# Reshaping a minibinder against a Bacteroidaceae sigma-70 factor

A tryptophan, with a broad ring for packing and an NH group for hydrogen bonding, sits among the nonpolar side chains of a helix near the end of the target. That target is an RNA polymerase sigma-70 factor from Bacteroidaceae, or possibly one domain of it, and the binder is a 92-residue minibinder with three helices. All structures and binding effects described here are computed predictions, and none has been measured.

Target sequence: MSLQVEHMLAFNKLYTEYSRRFIRFARSYVQTDEEAEDIVNDSFMYYWENRATIDNSNLAAYLLTMVKHRCLNHLKRQVLEEQIKSDFYFLEEWELQLKITSLEVCNPNMLMSHEIQALVQRALAALPVQTREVLLRSRYHSQSNKEIAAALGISVKAVEYHITKALRVLRVVLKDYFPFWLLMCSYWLDEMSCWH

Starting binder: SKKEIKKKLKKKIEELAKRLKKLIAAFDDDDDEILKEIQEVIKELIKNFKKLLKIAEDDDDEKQVKQIAIRLKRLKAEKMMVDIMLDDDDDQ

Modelled complex:
């Protein structure tokens, strides 16, 4: 009785907190919102149906692992179906195989930690050197545009221009990963408030 | 006393971390108001960790200095990510 109530509360909390973020993750791999919603809802249903046997202290990561697995199965079925049909386009098969390979090697916990950090670092490294330095001084070191201008010997307008240019590039690169970045932040907060 | 200030800072950090976790859980795509609240809580976490770092440095506690420095680096990176997503359409 109380175990059923605990599982119901956990299910509602997890679904409310994470379902949209998991749908966005699935959308990176499957073609339609309906497919992504089905995959995510099937993952939550599996958790609900098997809740008595699932003993995992990090249920959000567990659920994302199931979503990953179902996305992978969806892609593999799609490749098989297209291979049975004649005249499969090489580019479409290559893109599907690339998605399958990327998904097979991804670890949801490591995707949140290492792959996002590597993506951010690559995006920063791709910026022109001065543009990157201006952005880091502004957003990482919290310097004002006036302070940056003085430090680099450029006008305040040039600082503003560098920041705007950098943010546009970074936003495009990072928009689909930001929900996963926030999810990783949530896991780190449990560790951060532990004074071991 | 330094011991009492340290205890108060750790309690404040714990409260801010719990609030940040709730805000992240409530965050929905395109909700700039929650994202702005996330930004402010991260700023306060950084501020309190800097104070705690100063105390650890004054005490020559190398283990705690290292632990706090790692957490500060993560918080600054998290703040940068939030700042990037909040700075929208304005070209300025």
């Amino acid at each position: 009785m109380s175990l059923q109530v605990e599982h119901m509360l956990a299910f509602n909390k997890l679904y409310t907190e994470y379902s949209r973020r998991f749908i966005r993750f699935a959308r990176s791999y499957v073609q339609t919102d309906e497919e992504a919603e089905d995959i995510v809802n099937d993952s939550f249903m599996y958790y609900w149906e098997n809740r008595a046997t699932i003993d995992n202290s990090n249920l959000a990561a567990y659920l994302l692992t199931m979503v990953k697995h179902r996305c992978l199965n969806h892609l593999k079925r799609q490749v098989l179906e297209e291979q049975i049909k004649s005249d499969f386009y090489f580019l479409e098969e290559w893109e599907l195989q690339l998605k399958i390979t990327s998904l097979e090697v991804c670890n949801p916990n490591m995707l949140m930690s290492h792959e996002i950090q590597a993506l951010v670092q690559r995006a920063l490294a791709a910026l022109p050197v001065q543009t990157r330095e201006v952005l880091l001084r502004s957003r990482y070191h919290s310097q004002s545009n006036k302070e940056i201008a003085a430090a680099l010997g450029i006008s305040v307008k040039a600082v503003e221009y560098h920041i705007t240019k950098a943010l546009r590039v970074l936003r495009v690169v990072l928009k689909d990963y930001f929900p996963f970045w926030l999810l990783m932040c949530s896991y780190w907060l449990d560790e951060m408030s532990c004074w071991h | 006393s330094k011991k009492e200030i340290k205890k108060k800072l750790k309690k404040k950090i714990e409260e801010l971390a719990k609030r940040l976790k709730k805000l992240i859980a409530a965050f929905d795509d395109d909700d700039d108001e929650i994202l702005k609240e996330i930004q402010e809580v991260i700023k306060e976490l950084i501020k309190n960790f800097k104070k705690l770092l100063k105390i650890a440095e004054d005490d020559d506690d190398e283990k705690q200095v290292k632990q706090i420095a790692i957490r500060l680096k993560r918080l600054k990176a998290e703040k940068m990510m939030v700042d990037i997503m909040l700075d929208d359409d304005d070209d300025q």

Each mutant carries one or more replacements in the binder and is compared with the baseline, the best design so far. The first baseline is the starting binder, which cannot be placed on the target with confidence.

## 1. E14->Q, L35->I and V82->Q

With one replacement in each helix, this mutant ranks worse. It removes a charge in helix 1, reshapes a nonpolar side chain in helix 2 and makes a position in helix 3 polar. Neither design has a reliable pose, so contacts cannot explain the decline.

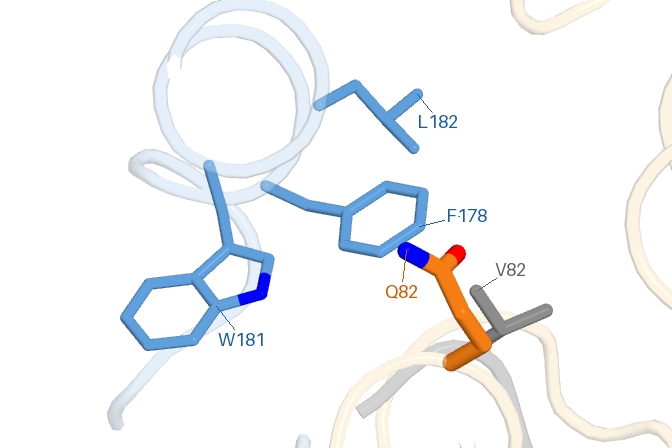
V82->Q near target F178, W181 and L182, with the old binder laid onto the new pose; close-ups show the old side chain in gray, the new in orange and target residues in blue. These views use one predicted model apiece and draw its polar contacts as dashes; a bond that most other predictions lack is treated as absent in the text.

## 2. D83->A, I84->V and D88->Y

These replacements are predicted to weaken binding. Two side chains late in helix 3 shrink, and an acid in the following loop becomes aromatic. The binder's placement remains uncertain, and no single change can be blamed.

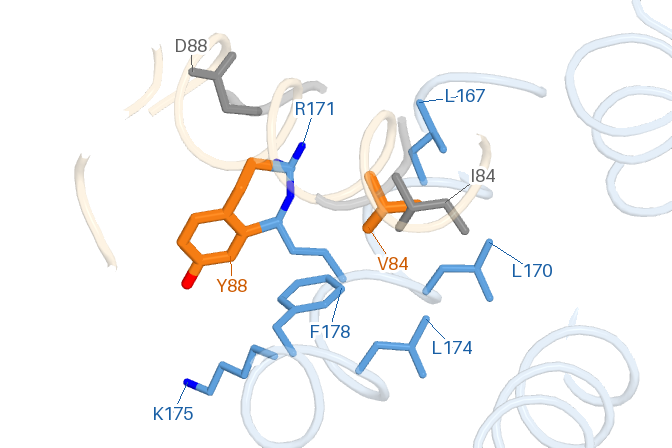
I84->V and D88->Y, shown with target L167, L170, R171 and L174.

## 3. R74->L, K76->I and M81->I

Three branched nonpolar residues in helix 3 are predicted to destabilize the complex. They replace two positive charges and a flexible methionine, but the added hydrophobicity yields no dependable pose to interpret.

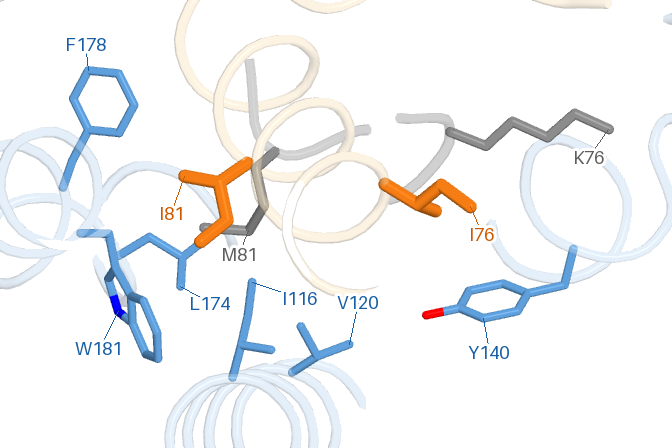
M81->I and K76->I, with target V120, Y140, L174 and W181.

## 4. L20->F

Phenylalanine at this helix 1 position ranks worse than leucine. A larger, rigid ring may be harder to accommodate, although that is only a guess while the pose is unresolved.

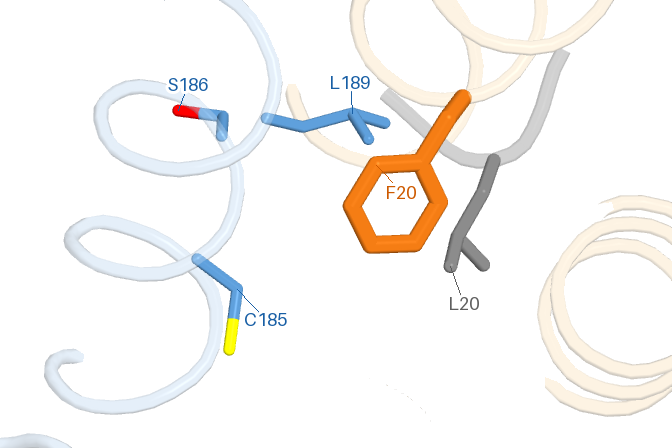
L20->F beside target C185, S186 and L189.

## 5. D28->I, L75->F and D88->N

The mutant ranks about level with the baseline. It removes two loop acids and adds a ring to helix 3, still without a trustworthy placement on the target. The starting binder remains the baseline.

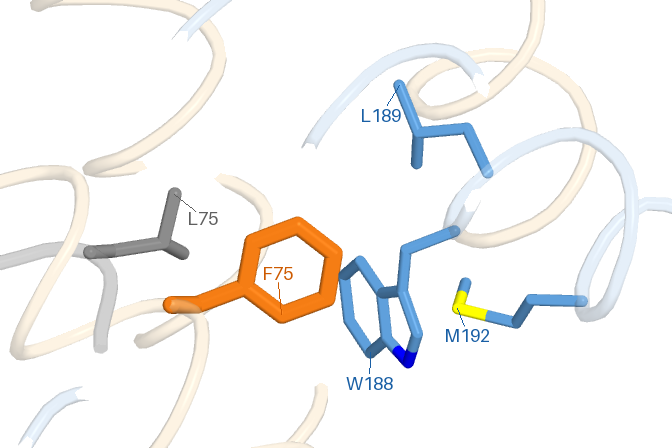
L75->F with target W188, L189 and M192.

## 6. A77->L

Enlarging this helix 3 alanine is predicted to strengthen binding. The binder now has a defined pose, in which L77 rests against target Q117 and W181. Leucine reaches farther than alanine's methyl group while still suiting a helix, so it plausibly provides a foothold on the tryptophan ring. This mutant becomes the baseline.

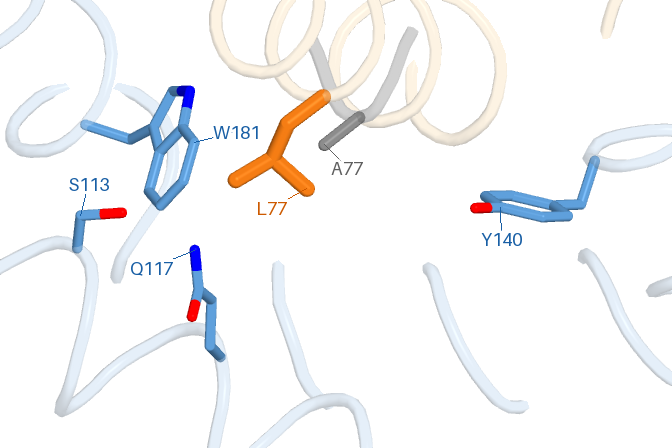
A77->L among target S113, Q117, Y140 and W181.

## 7. D28->E, R71->N and K73->P

Together, these replacements rank far better. In helix 3, K73 has no lasting target contact, whereas P73 nestles among target V79, Q83, E93 and Q97, and its backbone hydrogen bonds to target Y140. Proline often disrupts helices, but here its compact ring may fit a spot that a long, charged lysine cannot use.

Binder N71 keeps the arginine's contact with target W188, but gives up packing against M192 and hydrogen bonds to the target backbone at E191, M192 and C194. Loop position 28 makes no consistent contact with either side chain.

Elsewhere, binder K66 and I70 gain contact with target L80, and I70 also meets target K76. Binder E14 and F49 leave target W195, and binder L75 leaves target M192. Engaging this earlier stretch of the target may outweigh those losses, though no replacement is tested alone. All three join L77 in the new baseline.

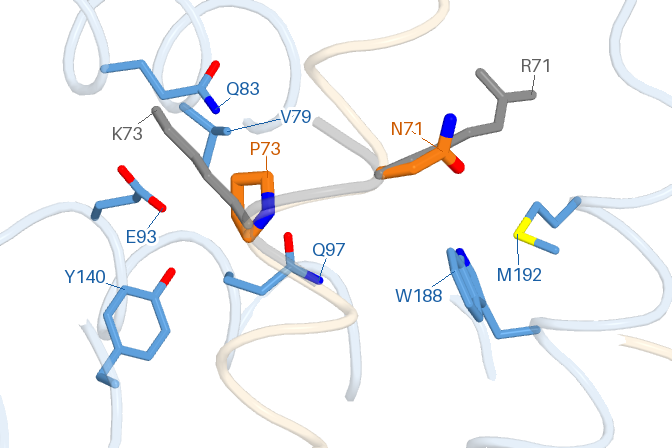
K73->P and R71->N with target V79, Q83, E93, Q97, Y140 and W188, the old binder laid onto the new pose.

## 8. R74->F, M80->I and D83->A

This combination is predicted to destabilize the complex greatly, and the pose becomes unreliable. In the baseline, binder R74 lies against target Q97 and W188, M80 against target L136 and R139, and D83 against R139 too. Three interface residues of helix 3 change at once, so this mutant cannot separate their effects.

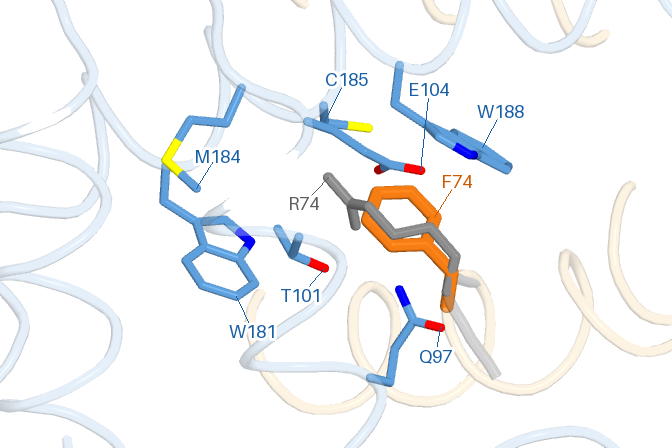
R74->F near target Q97, W181 and W188, with the mutant laid onto the baseline's pose.

## 9. M80->I

On its own, isoleucine at position 80 ranks far worse. It keeps contact with target R139 but exchanges L136 for Y140. Binder P73 loses its contact with target V79 and its hydrogen bond to Y140, while binder K79 loses its hydrogen bond to the backbone of target R139.

Methionine is long and flexible, whereas isoleucine branches next to the backbone. The shorter, wider shape probably fails to reach L136 and disturbs how the neighboring residues sit.

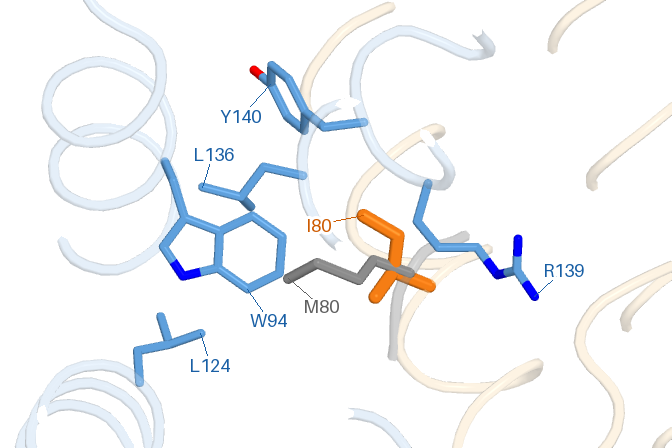
M80->I beside target L136, R139 and Y140.

## 10. R74->F

This single replacement is predicted to weaken binding sharply. The ring keeps target W188 and picks up M112 and C185, but loses Q97. Binder K66 and I70 also part from the target helix bearing K76 and L80. Arginine offers both a hydrocarbon stem and a polar tip, which may suit a site between a tryptophan and a glutamine better than a ring does.

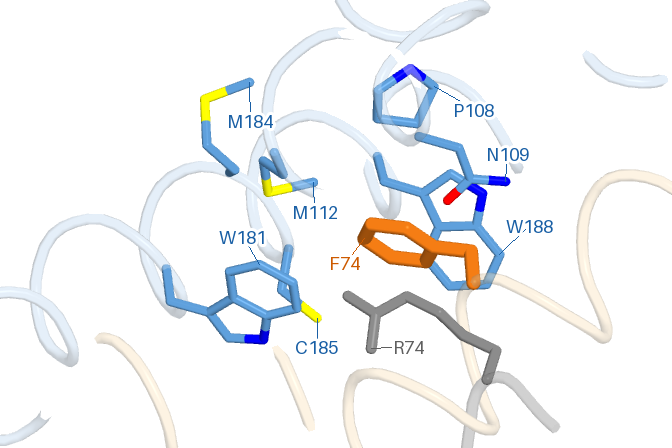
R74->F with target M112, C185 and W188.

## 11. F27->Y, R74->F and D83->A

The mutant ranks far below the baseline, and its pose shifts. In the binder's loop, Y27 touches target F178 and L182 just as phenylalanine does. Binder A83 loses the aspartate's contact with target R139, and F74 meets target N109, C185 and W188 without Q97.

Binder E14 and N71 gain hydrogen bonds to target W195 and W188, respectively, but the contacts with target K76 and L80 vanish again. R74->F causes a large drop alone and could account for this one, leaving the other two effects unclear.

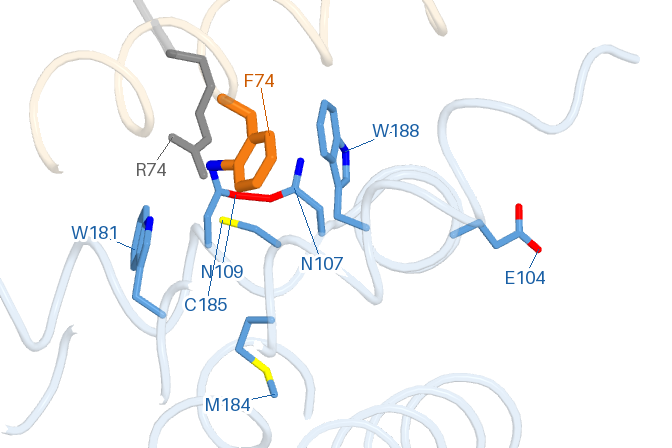
R74->F among target N109, C185 and W188.

## 12. K21->V, K76->I and K79->T

Replacing these lysines is predicted to destabilize the complex severely, leaving no credible pose. In the baseline, K21 in helix 1 touches target L189 and forms a salt bridge with D190. In helix 3, binder K76 leans on target Y140, and K79 hydrogen bonds to the backbone of target R139.

All three new residues are shorter, uncharged and branched near the backbone. Lost reach, lost charge and less stable helices are all possible causes.

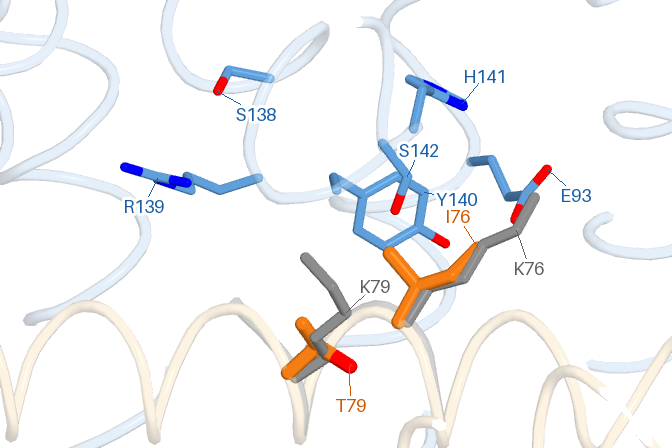
K76->I and K79->T near target R139 and Y140, with the mutant laid onto the baseline's pose.

## 13. N71->I, E78->M and I84->S

These helix 3 replacements rank far worse. Binder I71 retains target W188 and adds M192 and W195. Binder M78 touches target C185 and W188, but lacks the glutamate's packing and hydrogen bond with W181. Binder S84 keeps target L167 and L170 while losing L174 and R171, including a backbone hydrogen bond to the latter.

A small polar serine likely fills that largely nonpolar patch poorly, and the loss at W181 may also matter. Their shares cannot be separated.

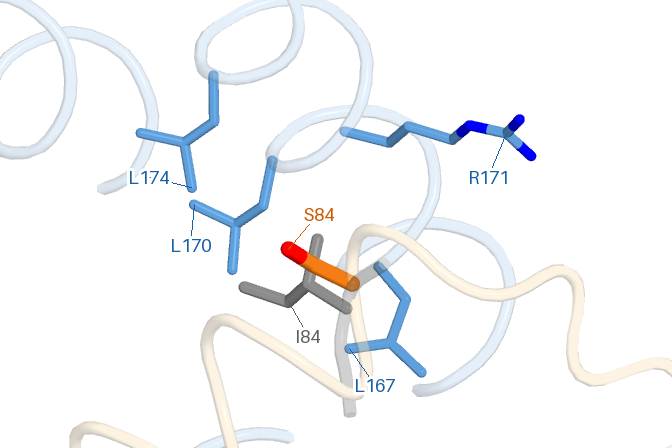
I84->S with target L167, L170, R171 and L174.

## 14. R74->Y

Tyrosine at position 74 is predicted to weaken binding greatly. It holds target W188 but not Q97, and the binder loses contacts from K21 to target L189, K66 to target L80 and I70 to target K76. A hydroxyl does not rescue the ring, which suggests that arginine's flexibility or charge matters more than polarity alone.

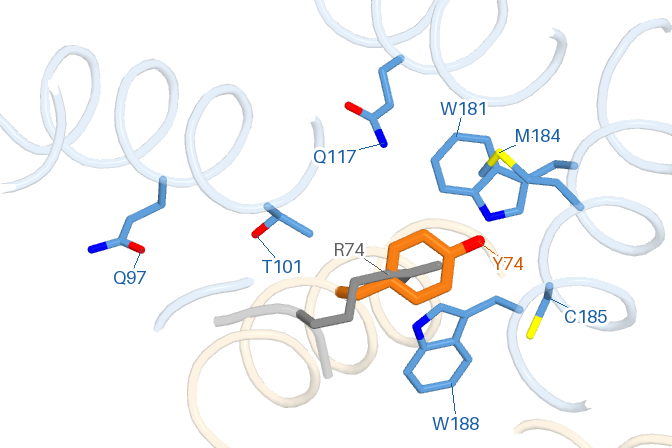
R74->Y near target Q97, W181 and W188.

## 15. A69->K

Lysine here leaves the ranking essentially unchanged. This helix 3 position keeps its backbone hydrogen bond to target Q83 and gains packing against L80 and Q83. Binder F49 and Q67 pick up target W195, but P73 loses target V79 and its hydrogen bond to Y140. The gains and losses may cancel, and the baseline keeps alanine.

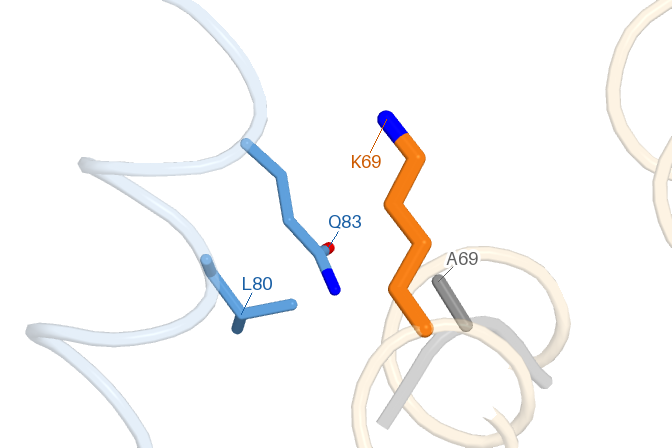
A69->K beside target L80 and Q83.

## 16. L77->I

Exchanging leucine for its isomer is predicted to destabilize the complex. Binder L77 contacts target Q97, L98 and W181 in the current baseline, whereas I77 contacts Y140 and W181. Binder K66 and I70 again leave their target helix, while new contacts form at target M192 and W195. Since leucine also outranks alanine, the position seems to favor bulk set farther out from the backbone.

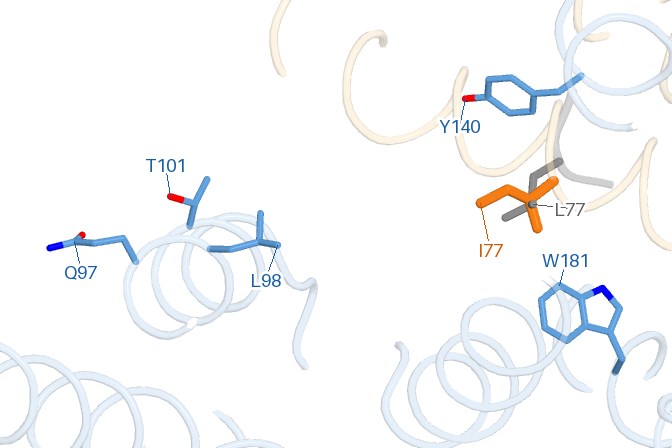
L77->I among target Q97, L98, Y140 and W181.

## 17. Q67->N

Shortening this helix 3 amide makes little difference to predicted binding. Binder Q67 only grazes target H196, while N67 hydrogen bonds to the backbone of target W195. A bond to a terminal loop may gain little because water competes for the same groups. The replacement is not kept.

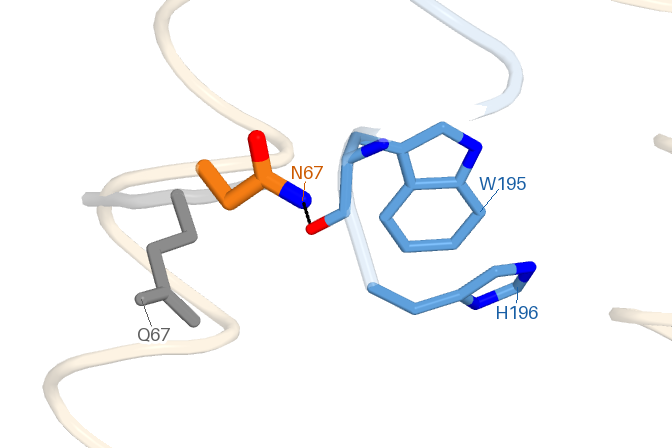
Q67->N next to target W195 and H196.

## 18. D89->V

Valine in the binder's final loop ranks about the same as aspartate. It trades a salt bridge with target R168 for packing against T164 and L167. The two interactions may be of similar value, or this peripheral position may contribute little. The baseline stays as it is.

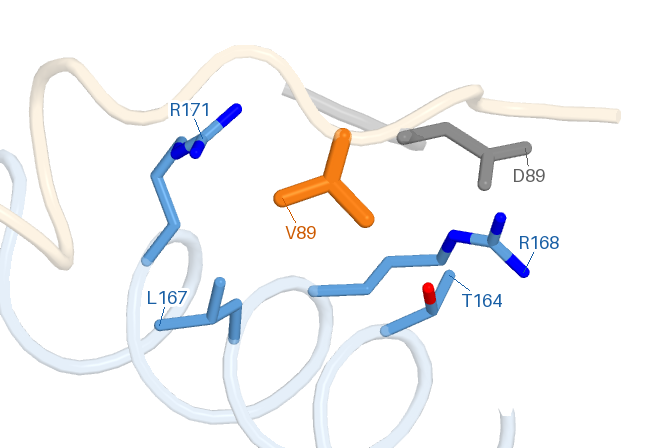
D89->V with target T164, L167, R168 and R171.

## The resulting design and what the target favors

The best design is mutant 7, which ranks far better than the start and has a confidently predicted interface. It carries D28->E, R71->N, K73->P and A77->L.

Final binder: SKKEIKKKLKKKIEELAKRLKKLIAAFEDDDDEILKEIQEVIKELIKNFKKLLKIAEDDDDEKQVKQIAINLPRLKLEKMMVDIMLDDDDDQ

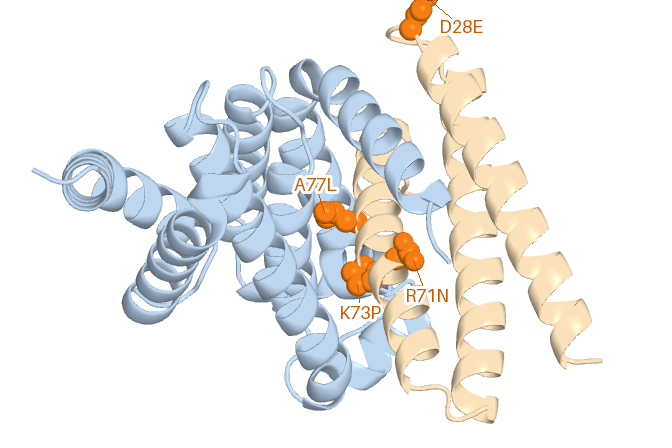
The whole final complex, with the target in pale blue, the binder in pale orange and side chains that differ from the start as orange spheres.

The predictions favor an interface carried by binder helix 3. Single replacements give the clearest preferences: leucine at 77 against target Q97, L98 and W181, arginine at 74 between target Q97 and W188, and unbranched methionine at 80 reaching target L136 and R139.

Other preferences rest on grouped replacements and are less certain. They include compact proline at 73 alongside asparagine at 71, glutamate at 78 to accept a hydrogen bond from target W181, and a bulky nonpolar residue at 84 among the target's leucines. Lysines appear useful at binder position 21 near target D190, and at 76 and 79 near target Y140 and R139. Binder positions 67, 69 and 89 tolerate the alternatives tried.

The predictions disfavor phenylalanine or tyrosine at 74 and isoleucine at 77 or 80. Several lower-ranking mutants also lose contact with target K76 and L80, even as they gain it around W195. Overall, the models favor side chains with the reach and shape to keep helix 3 seated along its length, which added hydrophobicity alone does not ensure.